A nanobody against a bacterial zeta toxin family protein

Target, a zeta toxin family protein: MRTHHKKLIEIVAGPNGSGKTTFARIYFKFRNGASRFINADTIAAGLSGGNEAQAAFHAGRVMLKAIEDALKNDESFAFESTLSGKTWWPILNRAIKQGYSIKIYFVYLNKPTLNLQRIRQRVKEGGHSIPKATVLRRYPRTFENFWRAYRPLCTDWFIFDNSGKKPQQVQSFLAFECLSEEDKIAFEKSFLKSKK

Starting nanobody, numbered sequentially along the chain: QVQLQESGGGLVQAGGSLRLSCAASGSISGINSMDWDRQAPGKQRELVATIWSDGITKYADSVKGRFTISRDNAKNTVYLQMNSLKPEDTAVYYCNAFLILDDFNFEIYWGQGTQVTVSS

Predicted structure:
Amino acid sequence: MRTHHKKLIEIVAGPNGSGKTTFARIYFKFRNGASRFINADTIAAGLSGGNEAQAAFHAGRVMLKAIEDALKNDESFAFESTLSGKTWWPILNRAIKQGYSIKIYFVYLNKPTLNLQRIRQRVKEGGHSIPKATVLRRYPRTFENFWRAYRPLCTDWFIFDNSGKKPQQVQSFLAFECLSEEDKIAFEKSFLKSKK
Amino acid sequence: QVQLQESGGGLVQAGGSLRLSCAASGSISGINSMDWDRQAPGKQRELVATIWSDGITKYADSVKGRFTISRDNAKNTVYLQMNSLKPEDTAVYYCNAFLILDDFNFEIYWGQGTQVTVSS
Repeated sequence: MRTHHKKLIEIVAGPNGSGKTTFARIYFKFRNGASRFINADTIAAGLSGGNEAQAAFHAGRVMLKAIEDALKNDESFAFESTLSGKTWWPILNRAIKQGYSIKIYFVYLNKPTLNLQRIRQRVKEGGHSIPKATVLRRYPRTFENFWRAYRPLCTDWFIFDNSGKKPQQVQSFLAFECLSEEDKIAFEKSFLKSKK
Repeated sequence: QVQLQESGGGLVQAGGSLRLSCAASGSISGINSMDWDRQAPGKQRELVATIWSDGITKYADSVKGRFTISRDNAKNTVYLQMNSLKPEDTAVYYCNAFLILDDFNFEIYWGQGTQVTVSS
């Protein structure tokens, strides 16, 4: 059954260093040609700044403005976020009341030491440095926030283990809904517990 | 989570002054900057002033020279001194705290807002 072209928000989510940006570039280039991806590449093209903190602030403010403008114009769009906090929760709830559907692609590495390794490599390539303690603290929080706060807002969602050379889908909304209650509980425990 | 509480709004005649306060509480470590936005009736919210953790400040052109943002780190409070107020400054003023997580990831927390009304 074919749905009407509903307004859609797509989010590539996951802990720092999980490969979200690469996943978004590959996935959205080939699968969502109509959806606009709001990202720092688009934002950075127009920025001139002072120090690194000011540049990041401006990029974040421009990104917020772009998302608010897209909502105002009833446009579908995509963005990436760790979802490690609650900044997006009120915005997504408002969008749902406006008739938007929410889809999340959660991308993770199965050990936070892998995240640290990838962040170190990104820093060597000119990327942003993140304190080790912050990465380790946010890792389990990102899983908890996704599963308990953001996932319930979704009309569709997918979970990818990106620990190897290719992302591997480990769960989806449809597959999860088909599980027995016992298997749903088992998956939830495994997904949340294995991140300690 | 960061909680923000604004105060100091009110009614003032044109040419007058007000000082807004924004007290931050909760998980306030890691705040990169705090800023004031305002929203007048029927208009979009606009950034008015920013103060970064290193003390650098920046202002919207419309308020430059009249408004001063400052911080008291001991009280975790940011202030907006508003001088030479004009009827065009009438708006709800919102404090917010901005936390940078990485290149594309941030958290922003908003206060509830305080009304500033400037009579002609």

The structures and effects described here were computed, with each design judged at its predicted interface, and none was measured.

1. The first mutant, D102E with F104P in CDR3, scored below the starting design. The binder's Asp102 had hydrogen-bonded to target Asn16 and rested on Ile130, while its Phe104 lay against target Ala40. The mutant could not be placed reliably. Proline may have distorted the loop, but the substitutions were not tested separately.

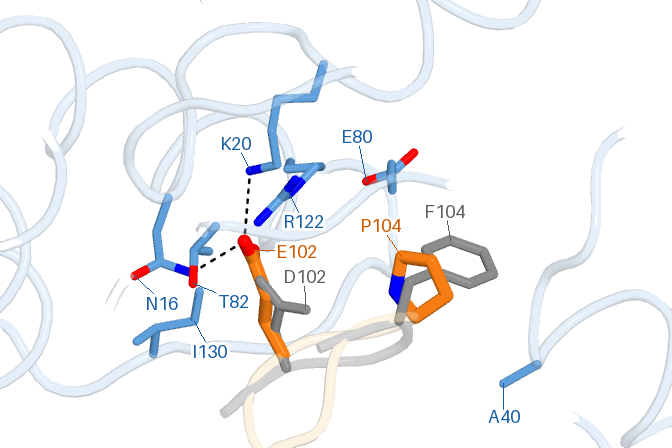
D102E and F104P near target Asn16, Ala40 and Ile130, with old side chains gray, new ones orange and target residues blue. Throughout, dashed lines are the polar contacts of just the one model drawn; the description keeps to bonds found in a majority of the models.

2. T50S with F104H was predicted to strengthen binding greatly, and this mutant became the running best. In CDR2, Ser50 kept little of the threonine's contact with target Phe57. His104 hydrogen-bonded to target Asn39 and the Ala40 backbone and lay against Glu80, while binder Trp52 and Ile100 reached target Ala53. A ring able to form hydrogen bonds plausibly suited this polar patch, although Ser50 may share the credit.

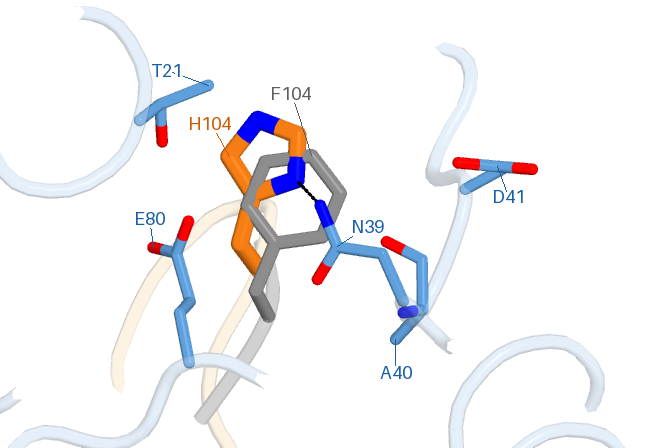
F104H beside target Asn39, Ala40, Asp41 and Glu80.

3. For N96I, at the base of CDR3, the predicted effect was strongly negative. Asn96 had only grazed target Arg61, yet the mutant had no dependable binding position. So slight a contact does not explain the result; the asparagine may have helped to support the loop.

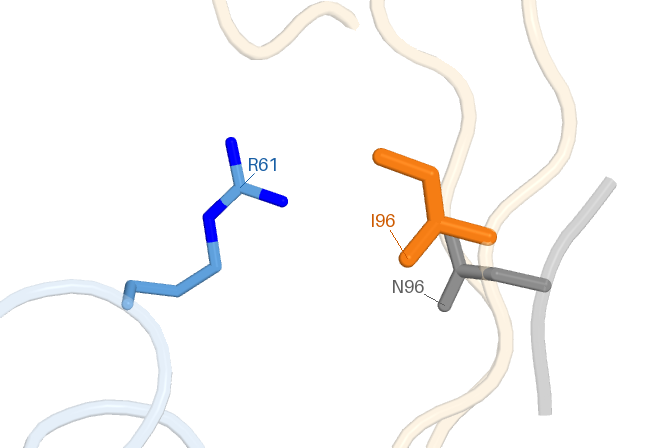
N96I near target Arg61.

4. D102P scored below the running best. Pro102 still touched target Ile130 and hydrogen-bonded to Asn16 through its backbone. Its neighbor Asp103 gained a salt bridge to target Arg122 but lost its contacts with His128, and binder His104 left target Glu80. The stiffer loop seems to have given up more than it gained in this setting.

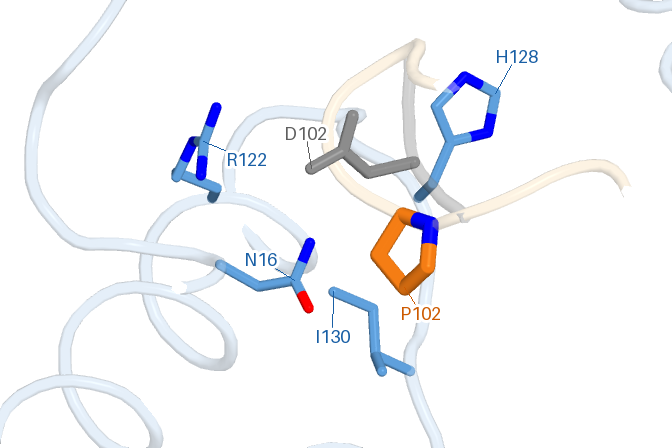
D102P among target Asn16, Arg122, His128 and Ile130.

5. The CDR1 substitution D35N had a positive predicted effect and was carried into the running best. Both residues lay against target Phe57, and the only listed change was a lost hydrogen bond from framework Gln44 to target Asp69. The contacts therefore do not explain the gain. Asparagine keeps the shape of aspartate without the charge, which may be easier to bury beside an aromatic ring.

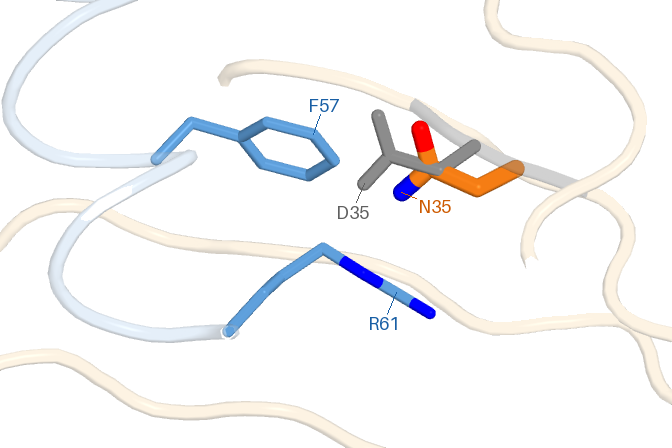
D35N next to target Phe57 and Arg61.

6. A mutant combining S50Q, F98P and F106V scored far below the running best. Binder Ser50 had skimmed target Phe57, Phe98 had pressed against it, and Phe106 had nestled among target Gly60, Met63, Leu64 and Trp88. No trustworthy complex emerged. Removing aromatic rings from these nonpolar surfaces was probably costly, though no single substitution can be blamed.

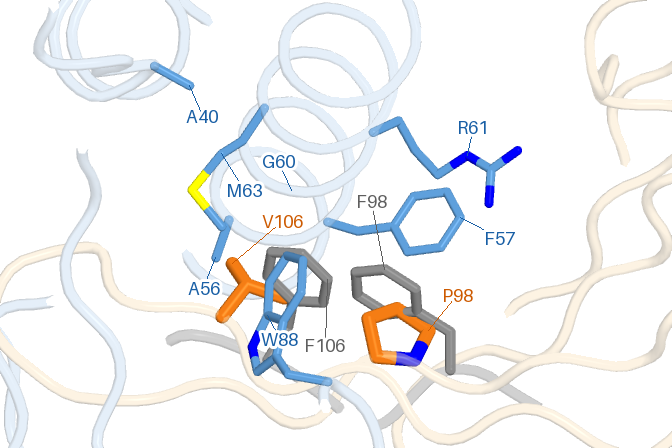
F106V and F98P near target Phe57, Gly60, Met63 and Trp88.

7. On its own, F106N was predicted to weaken binding severely. The model could no longer settle on a placement for the nanobody. A small polar amide is a poor replacement for a phenyl ring against target Met63, Leu64 and Trp88, which suggests that Phe106 served as a hydrophobic anchor.

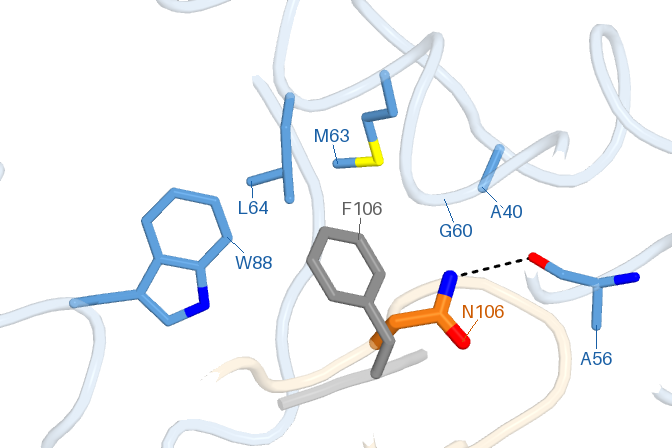
F106N facing target Gly60, Met63, Leu64 and Trp88.

8. N35L scored far below the running best. Leu35 still contacted target Phe57, but the surrounding contacts rearranged. Binder Ile100 exchanged target Ala53 for Ile43 and Gly46, Phe98 reached target Ala56, and framework Leu47 lost target Arg61. Since asparagine outscored both aspartate and leucine, this position appears to prefer a compact side chain that is polar but uncharged.

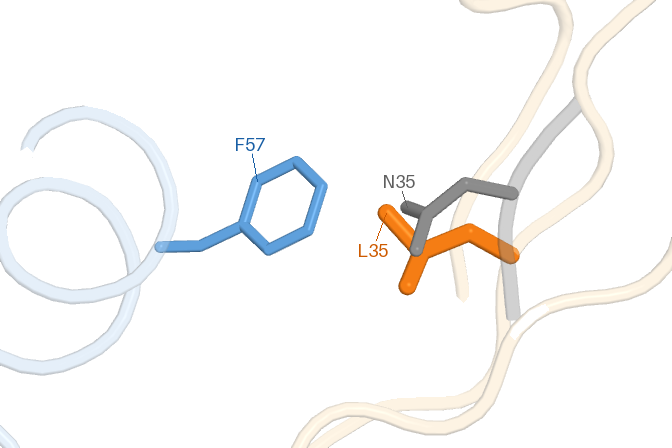
N35L against target Phe57.

9. Together, S50T, D102E and H104F had a negative predicted effect. Thr50 regained contact with target Phe57, and Phe104 spread over target Ala40, Asp41 and Ala44, where His104 had by now only brushed Ala40. Glu102 stayed on target Ile130 but traded the Asn16 hydrogen bond for a salt bridge to Arg138. These added contacts brought no net benefit, perhaps because binder Trp52 lost target Ala53 and binder Asp103 lost its packing against target His128.

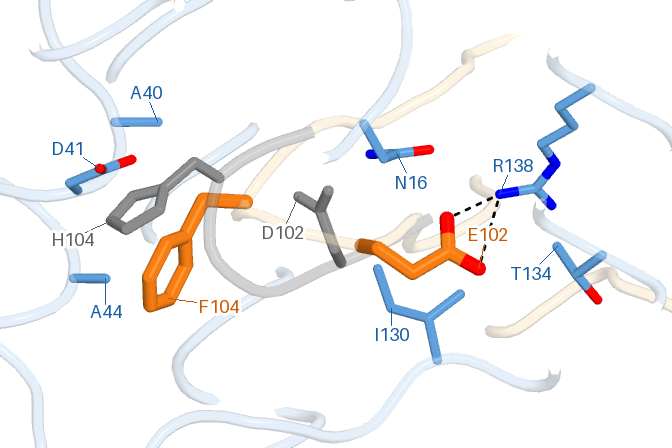
D102E and H104F near target Asn16, Ala40, Asp41, Ala44, Ile130 and Arg138.

10. G30S in CDR1 left the predicted binding essentially unchanged and was not kept. Gly30 had made no consistent contact, and Ser30 only brushed target Arg137, as might be expected at the rim of an interface.

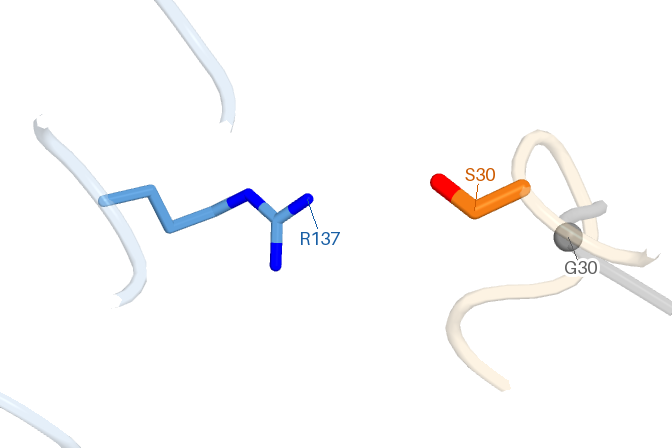
G30S near target Arg137.

11. The predicted effect of S33L, I56E and F106N was strongly negative. Binder Ser33 and Ile56 had made only glancing contacts, with target Phe57 and Gln54 respectively. The mutant could not be docked convincingly, but F106N alone had already done that, so little can be learned about the other substitutions.

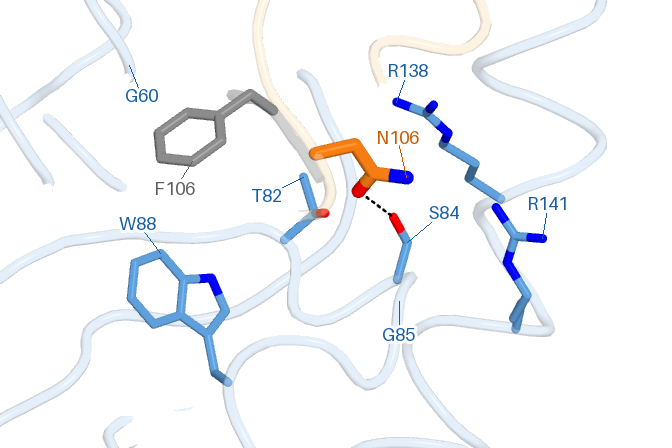
F106N with target Gly60, Thr82 and Trp88.

12. Making H104W, F106W and I108H together was predicted to weaken binding sharply, and left the complex poorly defined. Binder His104 had lightly touched target Ala40, and Phe106 had occupied the patch at target Met63 and Trp88. Binder Ile108 had leaned on target Leu64, with a backbone hydrogen bond to Thr87. The tryptophans may have been too bulky, or histidine too polar beside Leu64.

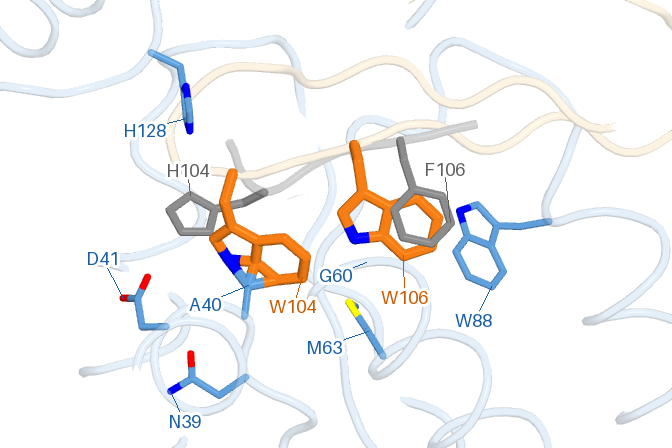
F106W and H104W near target Ala40, Asp41, Met63 and Trp88.

13. S33R with N105G scored below the running best. The nanobody bound in a different orientation, with Arg33 against target Phe173, whereas Ser33 had been near Phe57. In CDR3, Asn105 had touched target Thr82 and hydrogen-bonded to its backbone, but Gly105 made no lasting contact. Losing that attachment, adding a long charged side chain, or both could have caused the move.

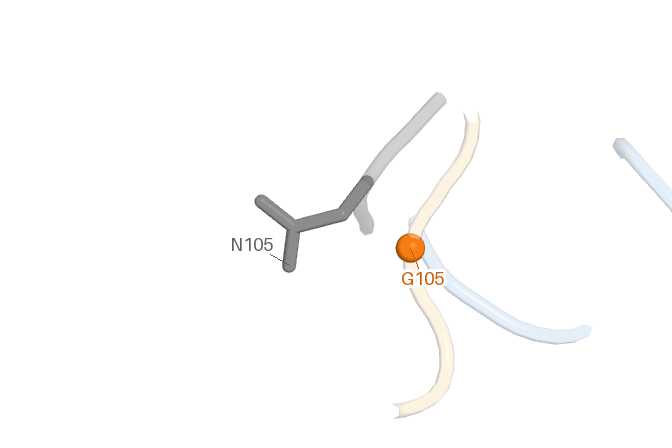
N105G, with the old binder laid onto the new pose and no target residue close enough to draw.

14. With S33E and L101F, the predicted effect was strongly negative. Glu33 only skimmed target Phe57 and Arg61. Phe101 touched target Thr134 and Arg138 but lacked the backbone hydrogen bond that Leu101 had made to Arg138. The nanobody shifted, and its Asn35 and Leu47 both lost target Phe57. Either larger side chain might have pushed it out of register.

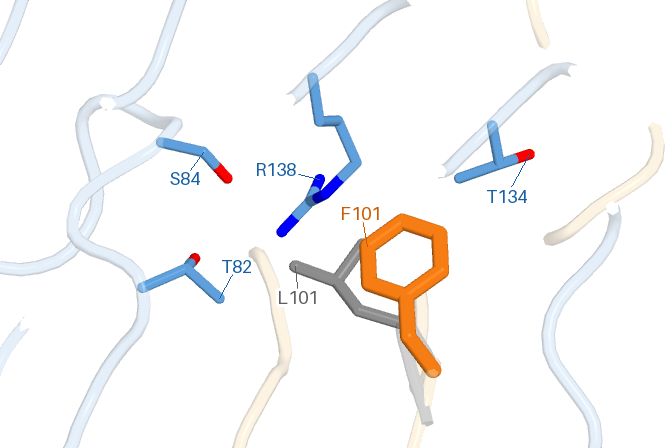
L101F beside target Thr134 and Arg138.

15. S33T scored level with the running best and was not retained. Thr33 sat more firmly on target Phe57 than serine had, and binder Phe98 gained contacts with target Gly60 and Arg61. The extra methyl group was apparently tolerated without being useful.

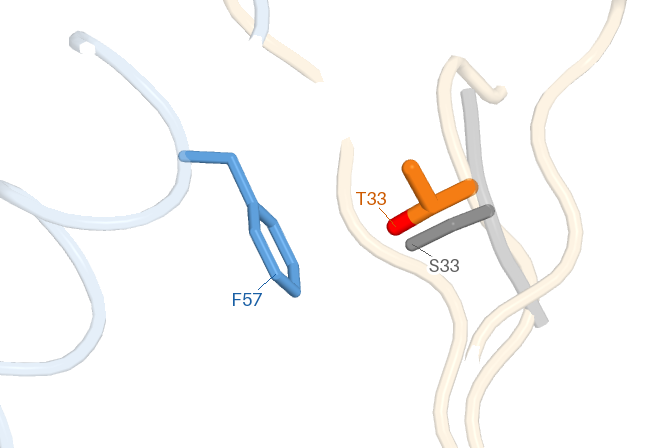
S33T beside target Phe57.

16. The combination of I56T, D102P and N105Y was predicted to strengthen binding and became the running best. Thr56, like the isoleucine, only grazed target Gln54. Pro102 stayed on target Ile130, while binder Asp103 took over the hydrogen bond to target Asn16 and formed a salt bridge with Arg122. Tyr105 gave up the bond to the target's Thr82 backbone, but lay along Lys20, Glu80, Ser81 and Thr82 and hydrogen-bonded to Lys20 and Glu80. A ring tipped with a hydroxyl suits such a site. Because D102P alone had scored lower in an earlier background, tyrosine is the likeliest source of the gain, though it was never isolated.

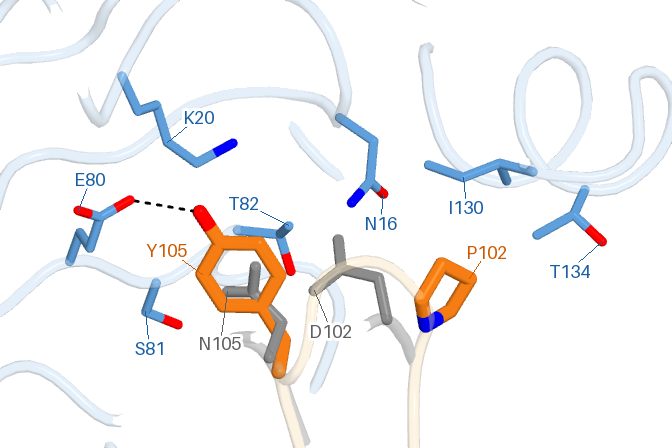
N105Y and D102P with target Asn16, Lys20, Glu80, Ser81, Thr82 and Ile130.

17. A mutant carrying K58R, I100S and Y105P scored far below the running best and had no reliable placement. Binder Lys58 had hydrogen-bonded to target Gln54, Ile100 had covered target Ala53 and Ala56, and Tyr105 had bonded to target Lys20 and Glu80. Serine offers little nonpolar surface and proline cannot reproduce the tyrosine's bonds, but their individual effects are unknown.

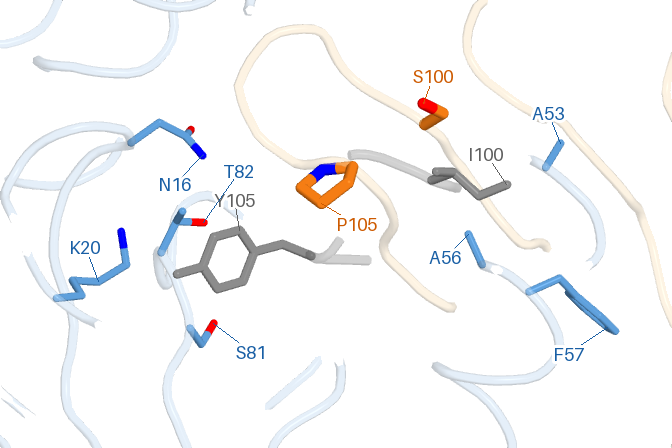
Y105P and I100S, laid onto the earlier design's pose, near target Lys20, Ala53, Ala56 and Thr82.

The best design overall was mutant 16, which carried D35N, T50S, I56T, D102P, F104H and N105Y. It scored far above the start, and its interface was predicted with confidence.

Final sequence: QVQLQESGGGLVQAGGSLRLSCAASGSISGINSMNWDRQAPGKQRELVASIWSDGTTKYADSVKGRFTISRDNAKNTVYLQMNSLKPEDTAVYYCNAFLILPDHYFEIYWGQGTQVTVSS

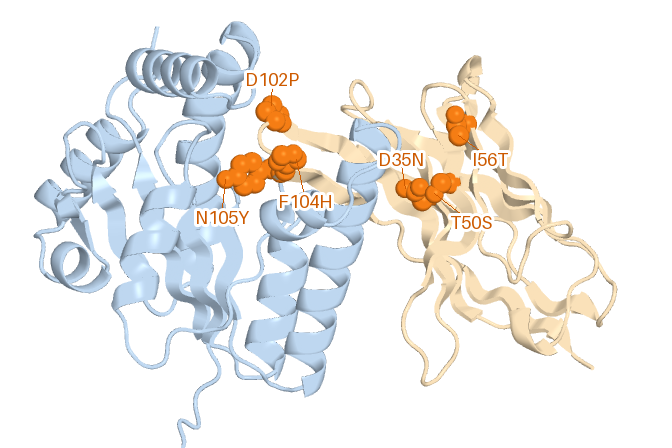
The final complex, with the target pale blue, the binder pale orange and side chains that differ from the start as orange spheres.

The predictions favor a binder that covers the target's helical surface with nonpolar side chains. Binder Leu47, Trp52 and Phe98 surrounded target Phe57, Ile100 covered target Ala53 and Ala56, and Ile108 met target Leu64. Phenylalanine at binder position 106, against target Met63, Leu64 and Trp88, looked especially important, as every mutant that replaced it fared far worse. At position 35, neutral asparagine was preferred.

Around this core, the predictions favor well-placed polar partners. Binder Asp37 paired with target Arg61, Asp103 with target Asn16 and Arg122, and Glu107 with the target loop from Gly85 to Thr87. The best design also had polar rings in CDR3, with His104 bonding to target Asp41 and Tyr105 to target Lys20 and Glu80, although both arrived alongside other substitutions.

The predictions argue against leucine at binder position 35, isoleucine at 96 and asparagine at 106. They also suggest caution with proline in CDR3, which was kept only at 102 and only in combination, and with large side chains at 33. Small changes at 30 and 33 added contact without any predicted benefit.